# A nanobody against a Vairimorpha THUMP domain-containing protein

A glutamate on a β-strand marked this site on the THUMP domain-containing protein from Vairimorpha, offering a charged hydrogen-bond acceptor among helices and loops that carried both oily and polar side chains.

Target sequence: MKGGFFVSCKKGKEKKAFLELQTILNSFISNSELQKDYCTFNVAEEIEDELKNLRTSYFSIHFTYKSLLYVSNSSTFLSSKLFRMLKERHVLLEYVHRIFPLDHYFTYNAEYIKKLISNIDKSLTFKIEYKETFAVKNSKKEVFKTITGTLQGMKVDLKNPHYLILVQVLKNDLGITILENFTDSFNFSRNLN

Starting nanobody: QVQLVESGGGSVQAGGSLRLSCAASGRTFKFYAMAWFRQAPGKERENVAVINKDGGSTYYAESVKGRFTISRDNAKNTVYLQMNSLKPEDTAVYYCAADRLAELNARHPLQWLYWGQGTQVTVSS

Structure prediction before any mutation:
């Protein structure tokens, strides 16, 4: 299953939060596609391509519960790359509070977790950022056992990890991303005190 | 942290050759796909070549295919760009890039996490 974004938002504003997030993410994708060689395109084709891109649905709501939603990502860009672009451009949003990028989202499978985290430099440091919603019993224990067993001997740094292993559990499903050199927050709220 | 340092740039007459190197300090390249990008004045940064983690597969932009060769030496944490039959339109700042998740079709700068500071290549007619 493709990745996406786990999103918290203002109470009762789940649809508005999705629409504002989708709008800015679509603009990143449209700008990337518009940066093709202009000598092969005329103005009329460029305008038509922009209208087509505005109608293309790269993102959809997979799950919603109160102030929480999972937005699936069917674009060619990894969710973590789009997320870093949101941070680099200092995006602040009206209805969205926090965004957690998930490059991989699948029904719990310890072998998939092992594969996804095995290709990292074990001479560096890591931290696990774990959250669960409606998880089955012992989900956190099983996930941590799998990760720490695979990364045996690797040093933990809770303040400045080189690898931030972001894990989000929803029921029997798990989303996972490794963020490298990430020292920022997951907050995007314009109105946070 | 991965720090990338390019070297080997300079000035050369059209038809000449240059070899660029990109070295990582303190980190191993074997976990990363590597790429060369270039940026001419007033233009956007464009992909030149990509090489996968194992060095087994490569991609070249059409404008350099047959003239440029990307290679890597993981034991030395170094990636190379051999540039032959240089043309004035190859004049640009050349950047090395690295990413743990990039594949051979990763031709957009957004798909690359780590970047060097660049080395200038100037090709005079």
């Amino acid at each position: 299953m493709k990745g996406g974004f786990f999103v918290s938002c203002k109470k009762g504003k789940e649809k508005k939060a999705f629409l504002e997030l989708q709008t800015i993410l679509n603009s990143f994708i449209s700008n990337s596609e518009l940066q093709k060689d202009y000598c092969t395109f005329n103005v009329a084709e460029e305008i038509e391509d922009e209208l087509k891109n505005l109608r293309t649905s790269y993102f959809s709501i997979h799950f919603t519960y109160k102030s929480l939603l999972y937005v699936s990502n069917s674009s060619t860009f990894l969710s973590s790359k789009l997320f870093r672009m949101l941070k680099e451009r200092h995006v602040l949003l009206e209805y969205v509070h926090r965004i957690f990028p998930l490059d991989h989202y699948f029904t719990y499978n310890a072998e998939y977790i092992k594969k996804l985290i095995s290709n990292i430099d074990k001479s560096l440091t890591f931290k696990i950022e774990y959250k669960e919603t409606f998880a089955v019993k012992n989900s956190k224990k099983e996930v941590f056992k799998t990760i720490t067993g695979t990364l045996q001997g690797m040093k933990v740094d809770l303040k400045n990890p080189h690898y931030l292993i972001l894990v989000q559990v929803l029921k029997n499903d798990l989303g996972i991303t490794i963020l490298e050199n990430f020292t920022d927050s997951f907050n995007f709220s314009r109105n946070l005190n | 942290q991965v720090q990338l340092v390019e070297s080997g740039g300079g000035s050369v007459q059209a038809g000449g050759s240059l070899r660029l190197s990109c070295a990582a300090s303190g980190r191993t390249f074997k976990f990363y796909a590597m790429a060369w990008f270039r940026q001419a004045p007033g233009k956007e940064r464009e992909n030149v070549a990509v090489i996968n983690k194992d060095g087994g597969s490569t991609y070249y932009a059409e404008s350099v295919k047959g003239r440029f060769t990307i290679s890597r030496d993981n034991a030395k944490n170094t990636v190379y760009l051999q540039m032959n039959s240089l043309k004035p339109e190859d004049t640009a700042v050349y950047y090395c890039a690295a990413d743990r998740l990039a594949e051979l079709n990763a031709r957009h700068p957004l798909q690359w996490l780590y970047w060097g500071q660049g080395t200038q290549v100037t090709v005079s007619s």

All structures and binding changes here came from computation, and none was observed experimentally. Numbering ran sequentially along each chain, without an antibody scheme.

Initially, the binder's Tyr32 in CDR1, with Arg100, Leu113 and Tyr114 in CDR3, gathered around that glutamate, target Glu180. Binder His108, Leu110 and Gln111 lay against target Phe77. Each variant was built on the template, the best design so far, and its substitutions were carried forward only if it became the new template.

## 1. Threonine 28 to glycine, lysine 53 to threonine

Binder Thr28 in CDR1 grazed target Asp121, and Lys53 in CDR2 grazed target Asn119. Following these substitutions, the binder was predicted to bind far more weakly. No reliable pose emerged. Glycine may have loosened CDR1, but such light contacts hardly explained the loss.

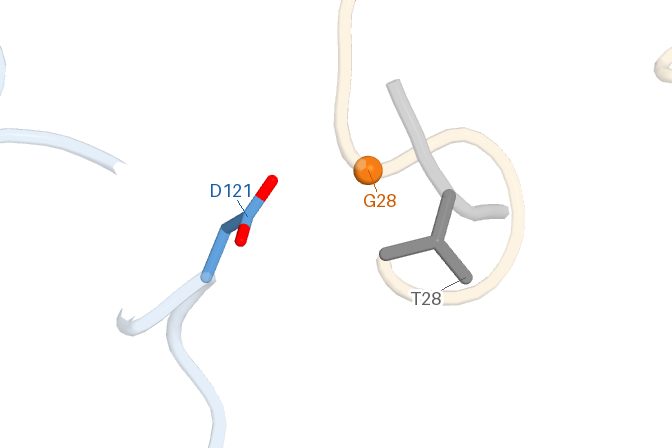
Threonine 28 to glycine near target Asp121, with the old side chain gray, the new residue orange and the target blue. Here and below, any dashes link polar atoms that lie close in one sampled model; some don't hold up in repeat predictions, and the text doesn't count them.

## 2. Phenylalanine 29 to leucine, leucine 101 to threonine

Binder Phe29 in CDR1 had no lasting target contact, while Leu101 in CDR3 rested on target Leu78. With both substitutions in place, predicted binding improved, and this variant became the template. Leu29 also lacked steady contact, Thr101 brushed target Leu78 and Lys81, and binder Arg27 gained packing and a hydrogen bond with target His162. The loops may have resettled, though neither substitution could be credited alone.

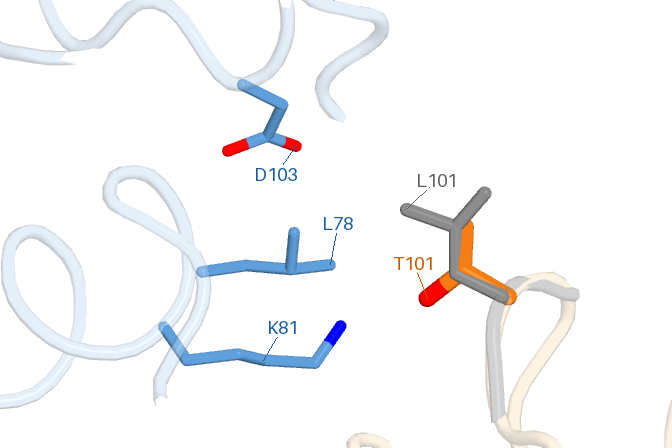
Leucine 101 to threonine, with target Leu78, Lys81 and Asp103.

## 3. Aspartate 99 to valine

Binder Asp99 in CDR3 formed a salt bridge with target Lys81. The valine variant was expected to bind far less tightly than the template. It could not be placed with confidence, probably because an oily side chain could not answer the lysine's positive charge.

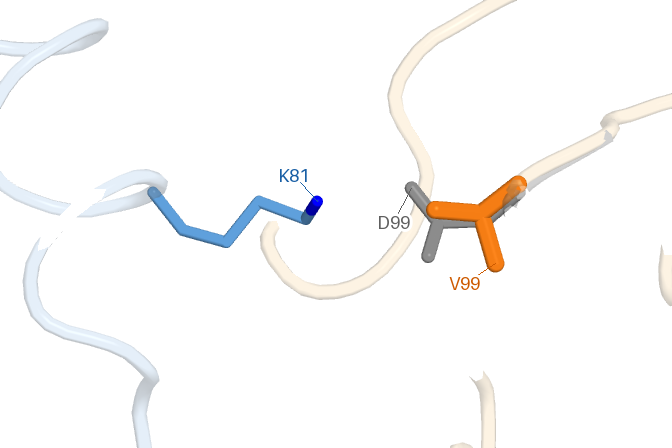
Aspartate 99 to valine, overlaid on the template's pose beside target Lys81.

## 4. Leucine 110 to phenylalanine

Binder Leu110 in CDR3 lay against target Phe77 and Met85. In predicted binding, phenylalanine made the variant superior, and it became the template. Phe110 kept those partners and reached target Lys81. Binder Gln111 gained a backbone hydrogen bond to that lysine, while Arg27 lost its packing against target His162. The larger ring presumably filled this hydrophobic patch better.

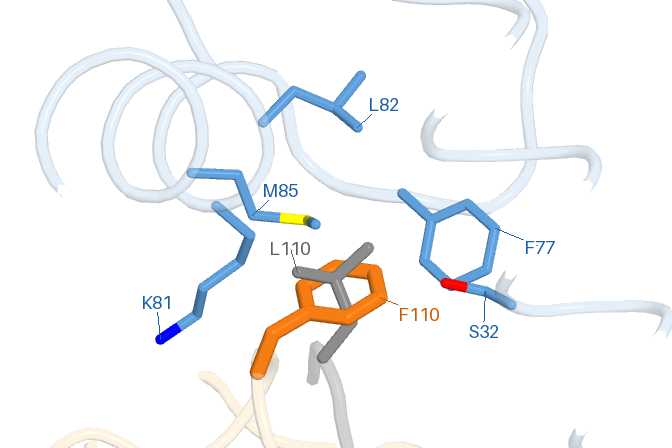
Leucine 110 to phenylalanine among target Phe77, Lys81 and Met85.

## 5. Lysine 30 to serine, tyrosine 114 to phenylalanine

Binder Lys30 in CDR1 had no regular partner, whereas Tyr114 hydrogen-bonded to target Glu180 and Asn181. The prediction flagged this variant as probably far looser than the template. No dependable complex was found. The missing hydroxyl was the likelier cause, though the paired substitutions left that open.

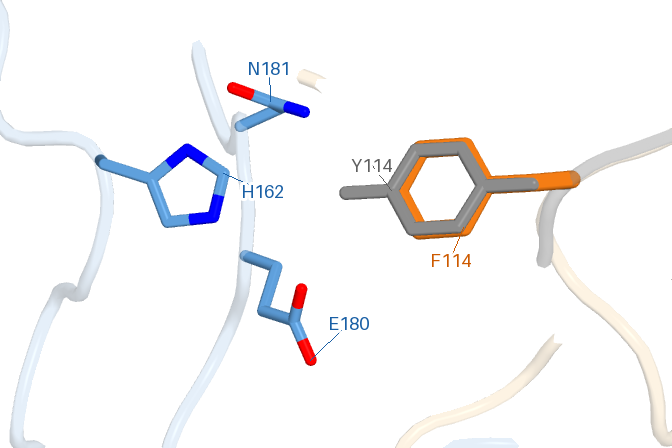
Tyrosine 114 to phenylalanine, overlaid on the template's pose with target His162, Glu180 and Asn181.

## 6. Tyrosine 114 to phenylalanine

Here only binder Tyr114, the partner of target Glu180 and Asn181, changed. The modelled variant looked like a far worse binder than the template. Again it lacked a reliable pose. Removing the hydroxyl was enough, suggesting that its hydrogen bonds helped anchor CDR3.

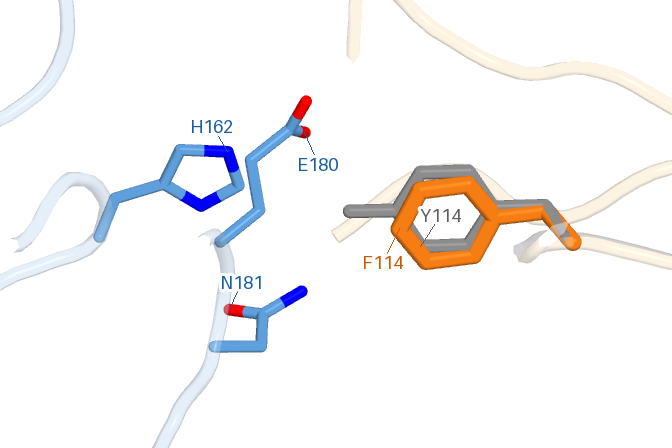
Tyrosine 114 to phenylalanine alone, on the template's pose near target His162, Glu180 and Asn181.

## 7. Lysines 30 and 53 to arginine, histidine 108 and glutamine 111 to phenylalanine

Binder Lys30 had no steady partner, Lys53 met target Asn119, and His108 met target Ser32 and Phe77. Gln111 touched target Phe77 and bonded through backbone to Lys81. Following these substitutions, computed binding was far weaker.

The arginines behaved much like the lysines, and Phe111 kept the backbone bond, but Phe108 exchanged target Phe77 for Gln35. Binder Asp99 even gained a salt bridge to target Arg84. The added rings may have crowded the patch, but the contacts gave no clear explanation.

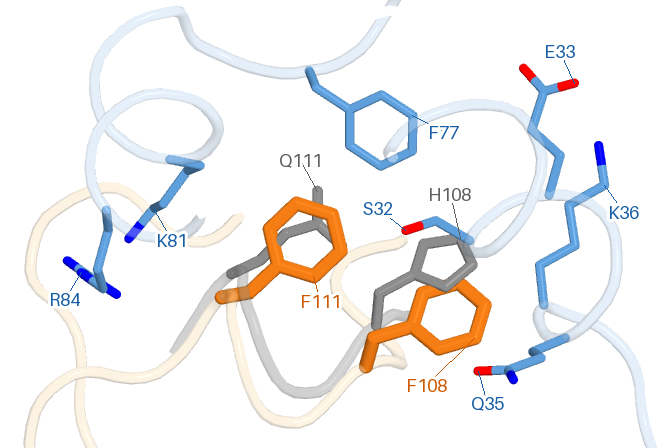
Histidine 108 and glutamine 111 to phenylalanine, with target Ser32, Gln35, Phe77 and Lys81.

## 8. Threonine 28 to alanine, tyrosine 32 and leucine 113 to phenylalanine, histidine 108 to tryptophan

Binder Thr28 skimmed target Asp121, and Tyr32 hydrogen-bonded to target Glu180. His108 leaned on target Ser32 and Phe77, and Leu113 on target Arg84 and Glu180. With these substitutions in place, predicted binding was far worse. The pose became uncertain, perhaps through the lost hydroxyl, the added bulk, or both.

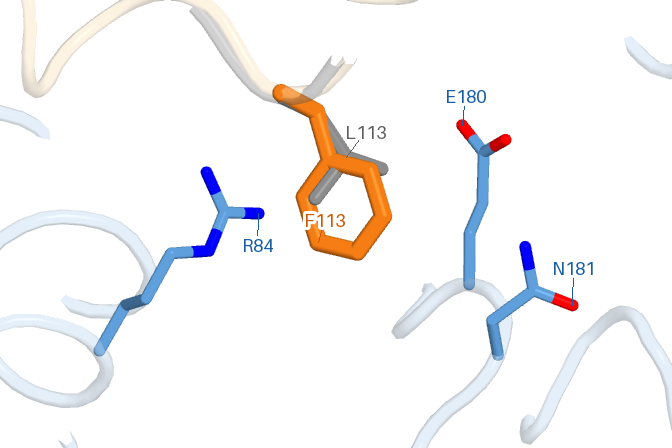
Leucine 113 to phenylalanine, overlaid on the template's pose with target Arg84, Glu180 and Asn181.

## 9. Tyrosine 114 to glycine

Binder Tyr114 hydrogen-bonded to target Glu180 and Asn181. The glycine variant was expected to bind far less tightly than the template. No convincing pose remained, consistent with losing those bonds along with the whole side chain.

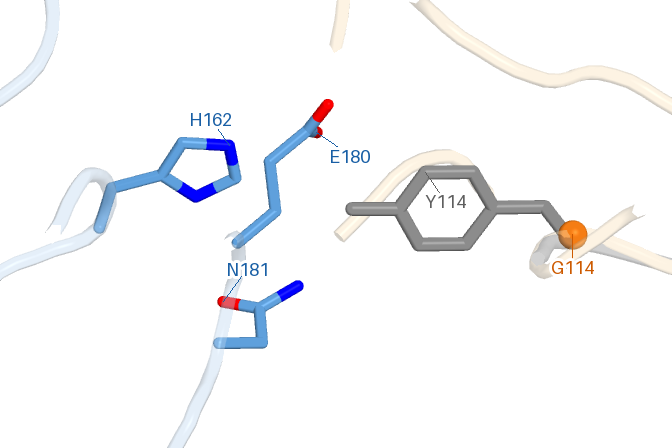
Tyrosine 114 to glycine, on the template's pose beside target His162, Glu180 and Asn181.

## 10. Threonine 28 to asparagine

Binder Thr28 only just reached target Asp121. In predicted binding, asparagine left the variant on par with the template, which was retained. Asn28 made the same glancing contact, and binder Arg27 regained packing against target His162. One small polar residue apparently served as well as the other.

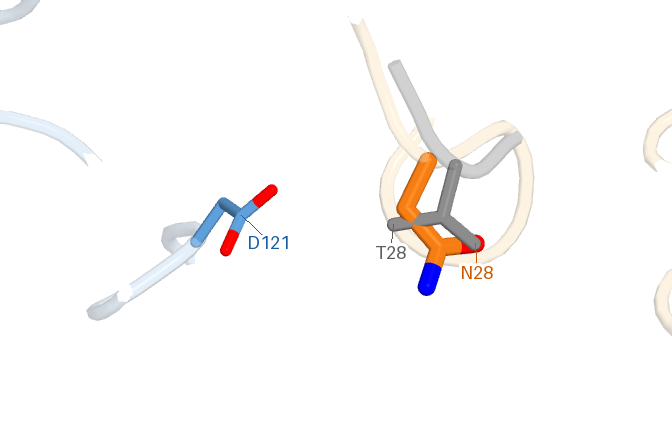
Threonine 28 to asparagine beside target Asp121.

## 11. Arginine 107 to proline

Binder Arg107 in CDR3 had no persistent target contact. The prediction marked the proline variant as probably indistinguishable from the template, which stayed. Pro107 likewise found no partner, and the loop seemingly tolerated its rigidity.

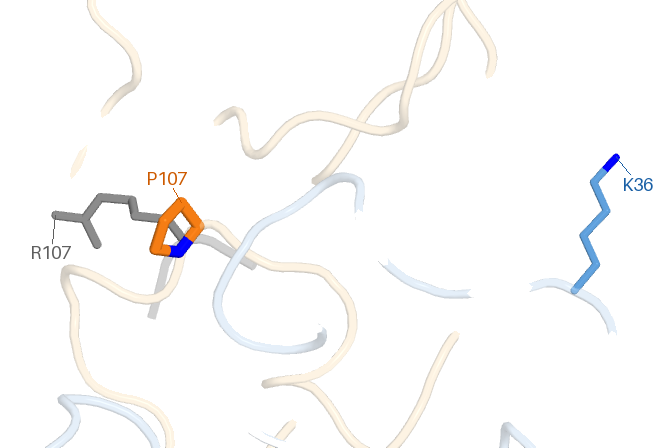
Arginine 107 to proline, with target Lys36.

## 12. Threonine 28 to aspartate, lysine 53 and phenylalanine 110 to tryptophan, tyrosine 114 to leucine

Binder Thr28 brushed target Asp121, and Lys53 met target Asn119. Phe110 covered target Phe77, Lys81 and Met85, while Tyr114 bonded to target Glu180 and Asn181. The modelled variant looked like a worse binder than the template.

Trp110 added packing with target Leu82 and hydrogen bonds to target Ser32 and, through backbone, Arg84. Asp28, Trp53 and Leu114 made only faint contacts. Losing the tyrosine's bonds plausibly hurt, while gains around Trp110 and elsewhere may have preserved a pose.

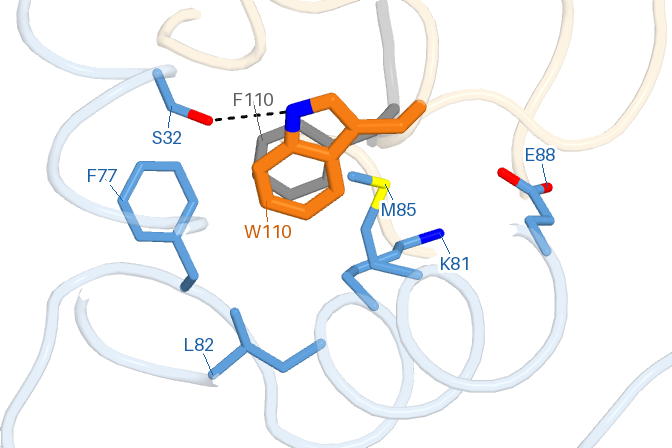
Phenylalanine 110 to tryptophan among target Ser32, Phe77, Lys81, Leu82 and Met85.

## 13. Arginine 27 to threonine, threonine 28 to asparagine, lysine 30 to serine, arginine 107 to proline

In CDR1, binder Arg27 rested on target Leu124 and Thr28 grazed target Asp121. Binder Lys30 and Arg107 lacked steady partners. Following these substitutions, the binder was predicted to bind more strongly and became the template.

Thr27 hydrogen-bonded to target Asp121, and Asn28 made a backbone hydrogen bond to it. Ser30 and Pro107 remained unengaged. Binder Tyr114 gained a bond to target His162 and Thr101 settled against target Leu78, while Lys53 eased off target Asn119. Since Asn28 and Pro107 had each been neutral alone, Thr27 was a plausible contributor, though it was never isolated.

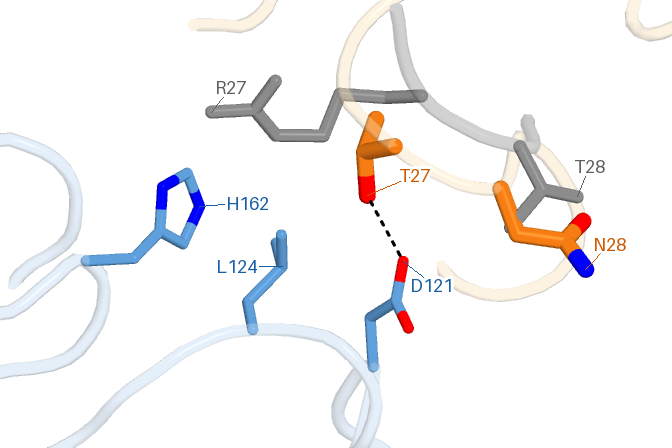
Arginine 27 to threonine and threonine 28 to asparagine, with target Asp121, Leu124 and His162.

## 14. Tyrosine 32 to histidine, phenylalanine 110 to tyrosine

Binder Tyr32 packed against and hydrogen-bonded to target Glu180, while Phe110 covered target Phe77, Lys81 and Met85. With both substitutions in place, predicted binding was worse. His32 scarcely reached the glutamate, and Tyr110 traded packing on target Lys81 for a backbone hydrogen bond to Arg84. Histidine may have been too short, or the new hydroxyl unsuited to an oily patch.

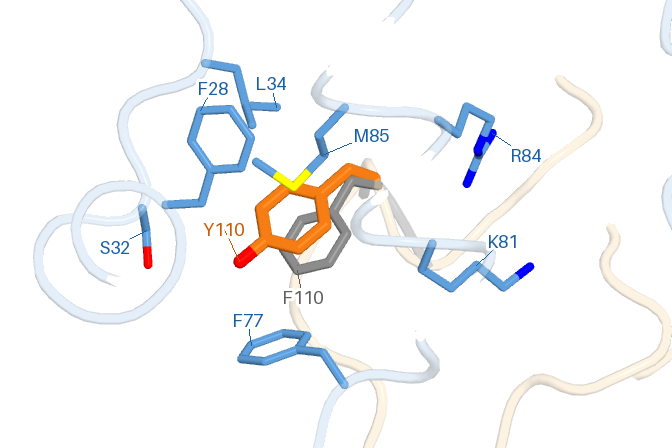
Phenylalanine 110 to tyrosine among target Phe77, Lys81, Arg84 and Met85.

## 15. Tyrosine 32 to tryptophan

Binder Tyr32 lay against target Glu180 and hydrogen-bonded to it. The tryptophan variant was expected to bind far less tightly than the template. It had no trustworthy pose, probably because the bulkier indole could not reproduce the tyrosine's bonding geometry.

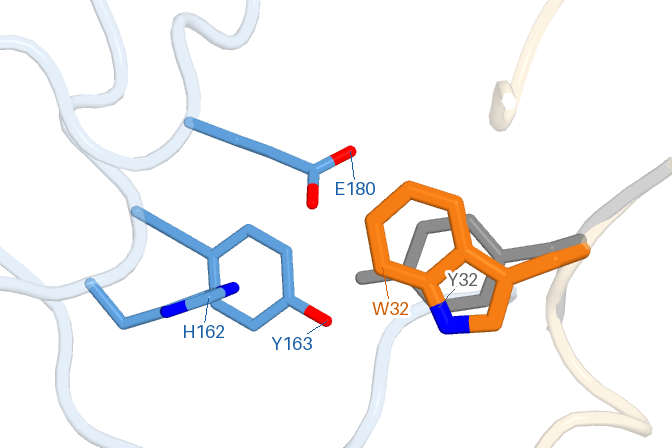
Tyrosine 32 to tryptophan, overlaid on the template's pose with target His162, Tyr163 and Glu180.

## 16. Phenylalanine 31 and lysine 53 to asparagine, phenylalanine 110 to serine, leucine 113 to arginine

Binder Phe31 in CDR1 lay along target Asn119, Ile120 and Asp121, and Lys53 skimmed that asparagine. Phe110 covered the target's Phe77 patch, and Leu113 met target Arg84 and Glu180. In predicted binding, these substitutions made the variant far inferior to the template. Its placement was unresolved. Stripping hydrophobic packing from both CDR1 and CDR3 was a likely cause, though no single substitution could be blamed.

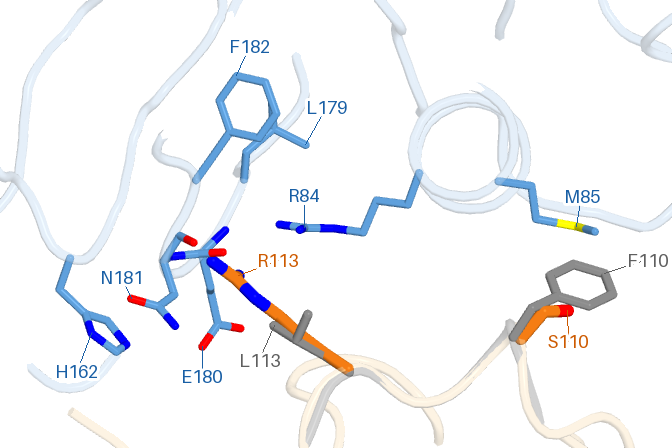
Phenylalanine 110 to serine and leucine 113 to arginine, on the template's pose with target Arg84, Met85 and Glu180.

## What the target wanted

Variant 13 was the best overall, with a confidently modelled interface and far better predicted binding than the start. It carried Thr27, Asn28, Leu29, Ser30, Thr101, Pro107 and Phe110.

Final nanobody: QVQLVESGGGSVQAGGSLRLSCAASGTNLSFYAMAWFRQAPGKERENVAVINKDGGSTYYAESVKGRFTISRDNAKNTVYLQMNSLKPEDTAVYYCAADRTAELNAPHPFQWLYWGQGTQVTVSS

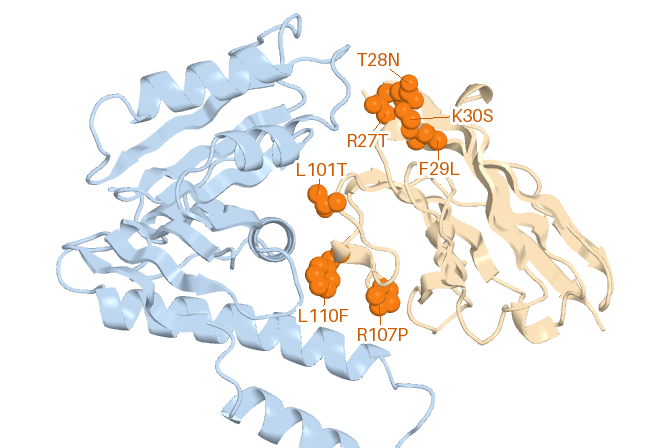
The final complex, with the target pale blue, the binder pale orange and side chains differing from the start as orange spheres.

The predictions favored tyrosines at binder positions 32 and 114, hydrogen-bonding to target Glu180 beside the salt bridge from binder Arg100, which was never varied. They also favored aspartate at 99 opposite target Lys81, and phenylalanine at 110 against target Phe77 and Met85. Less direct evidence, from combined substitutions, supported small polar residues at 27 and 28 facing target Asp121, hydrophobic packing from binder Phe31 and Leu113, and keeping His108 and Gln111. Position 107 tolerated proline.

The predictions disfavored removing the hydroxyl at 114, replacing the charge at 99 with an oily group, and putting tryptophan at 32. Variants that added several large rings together also fared worse, even when they made new contacts.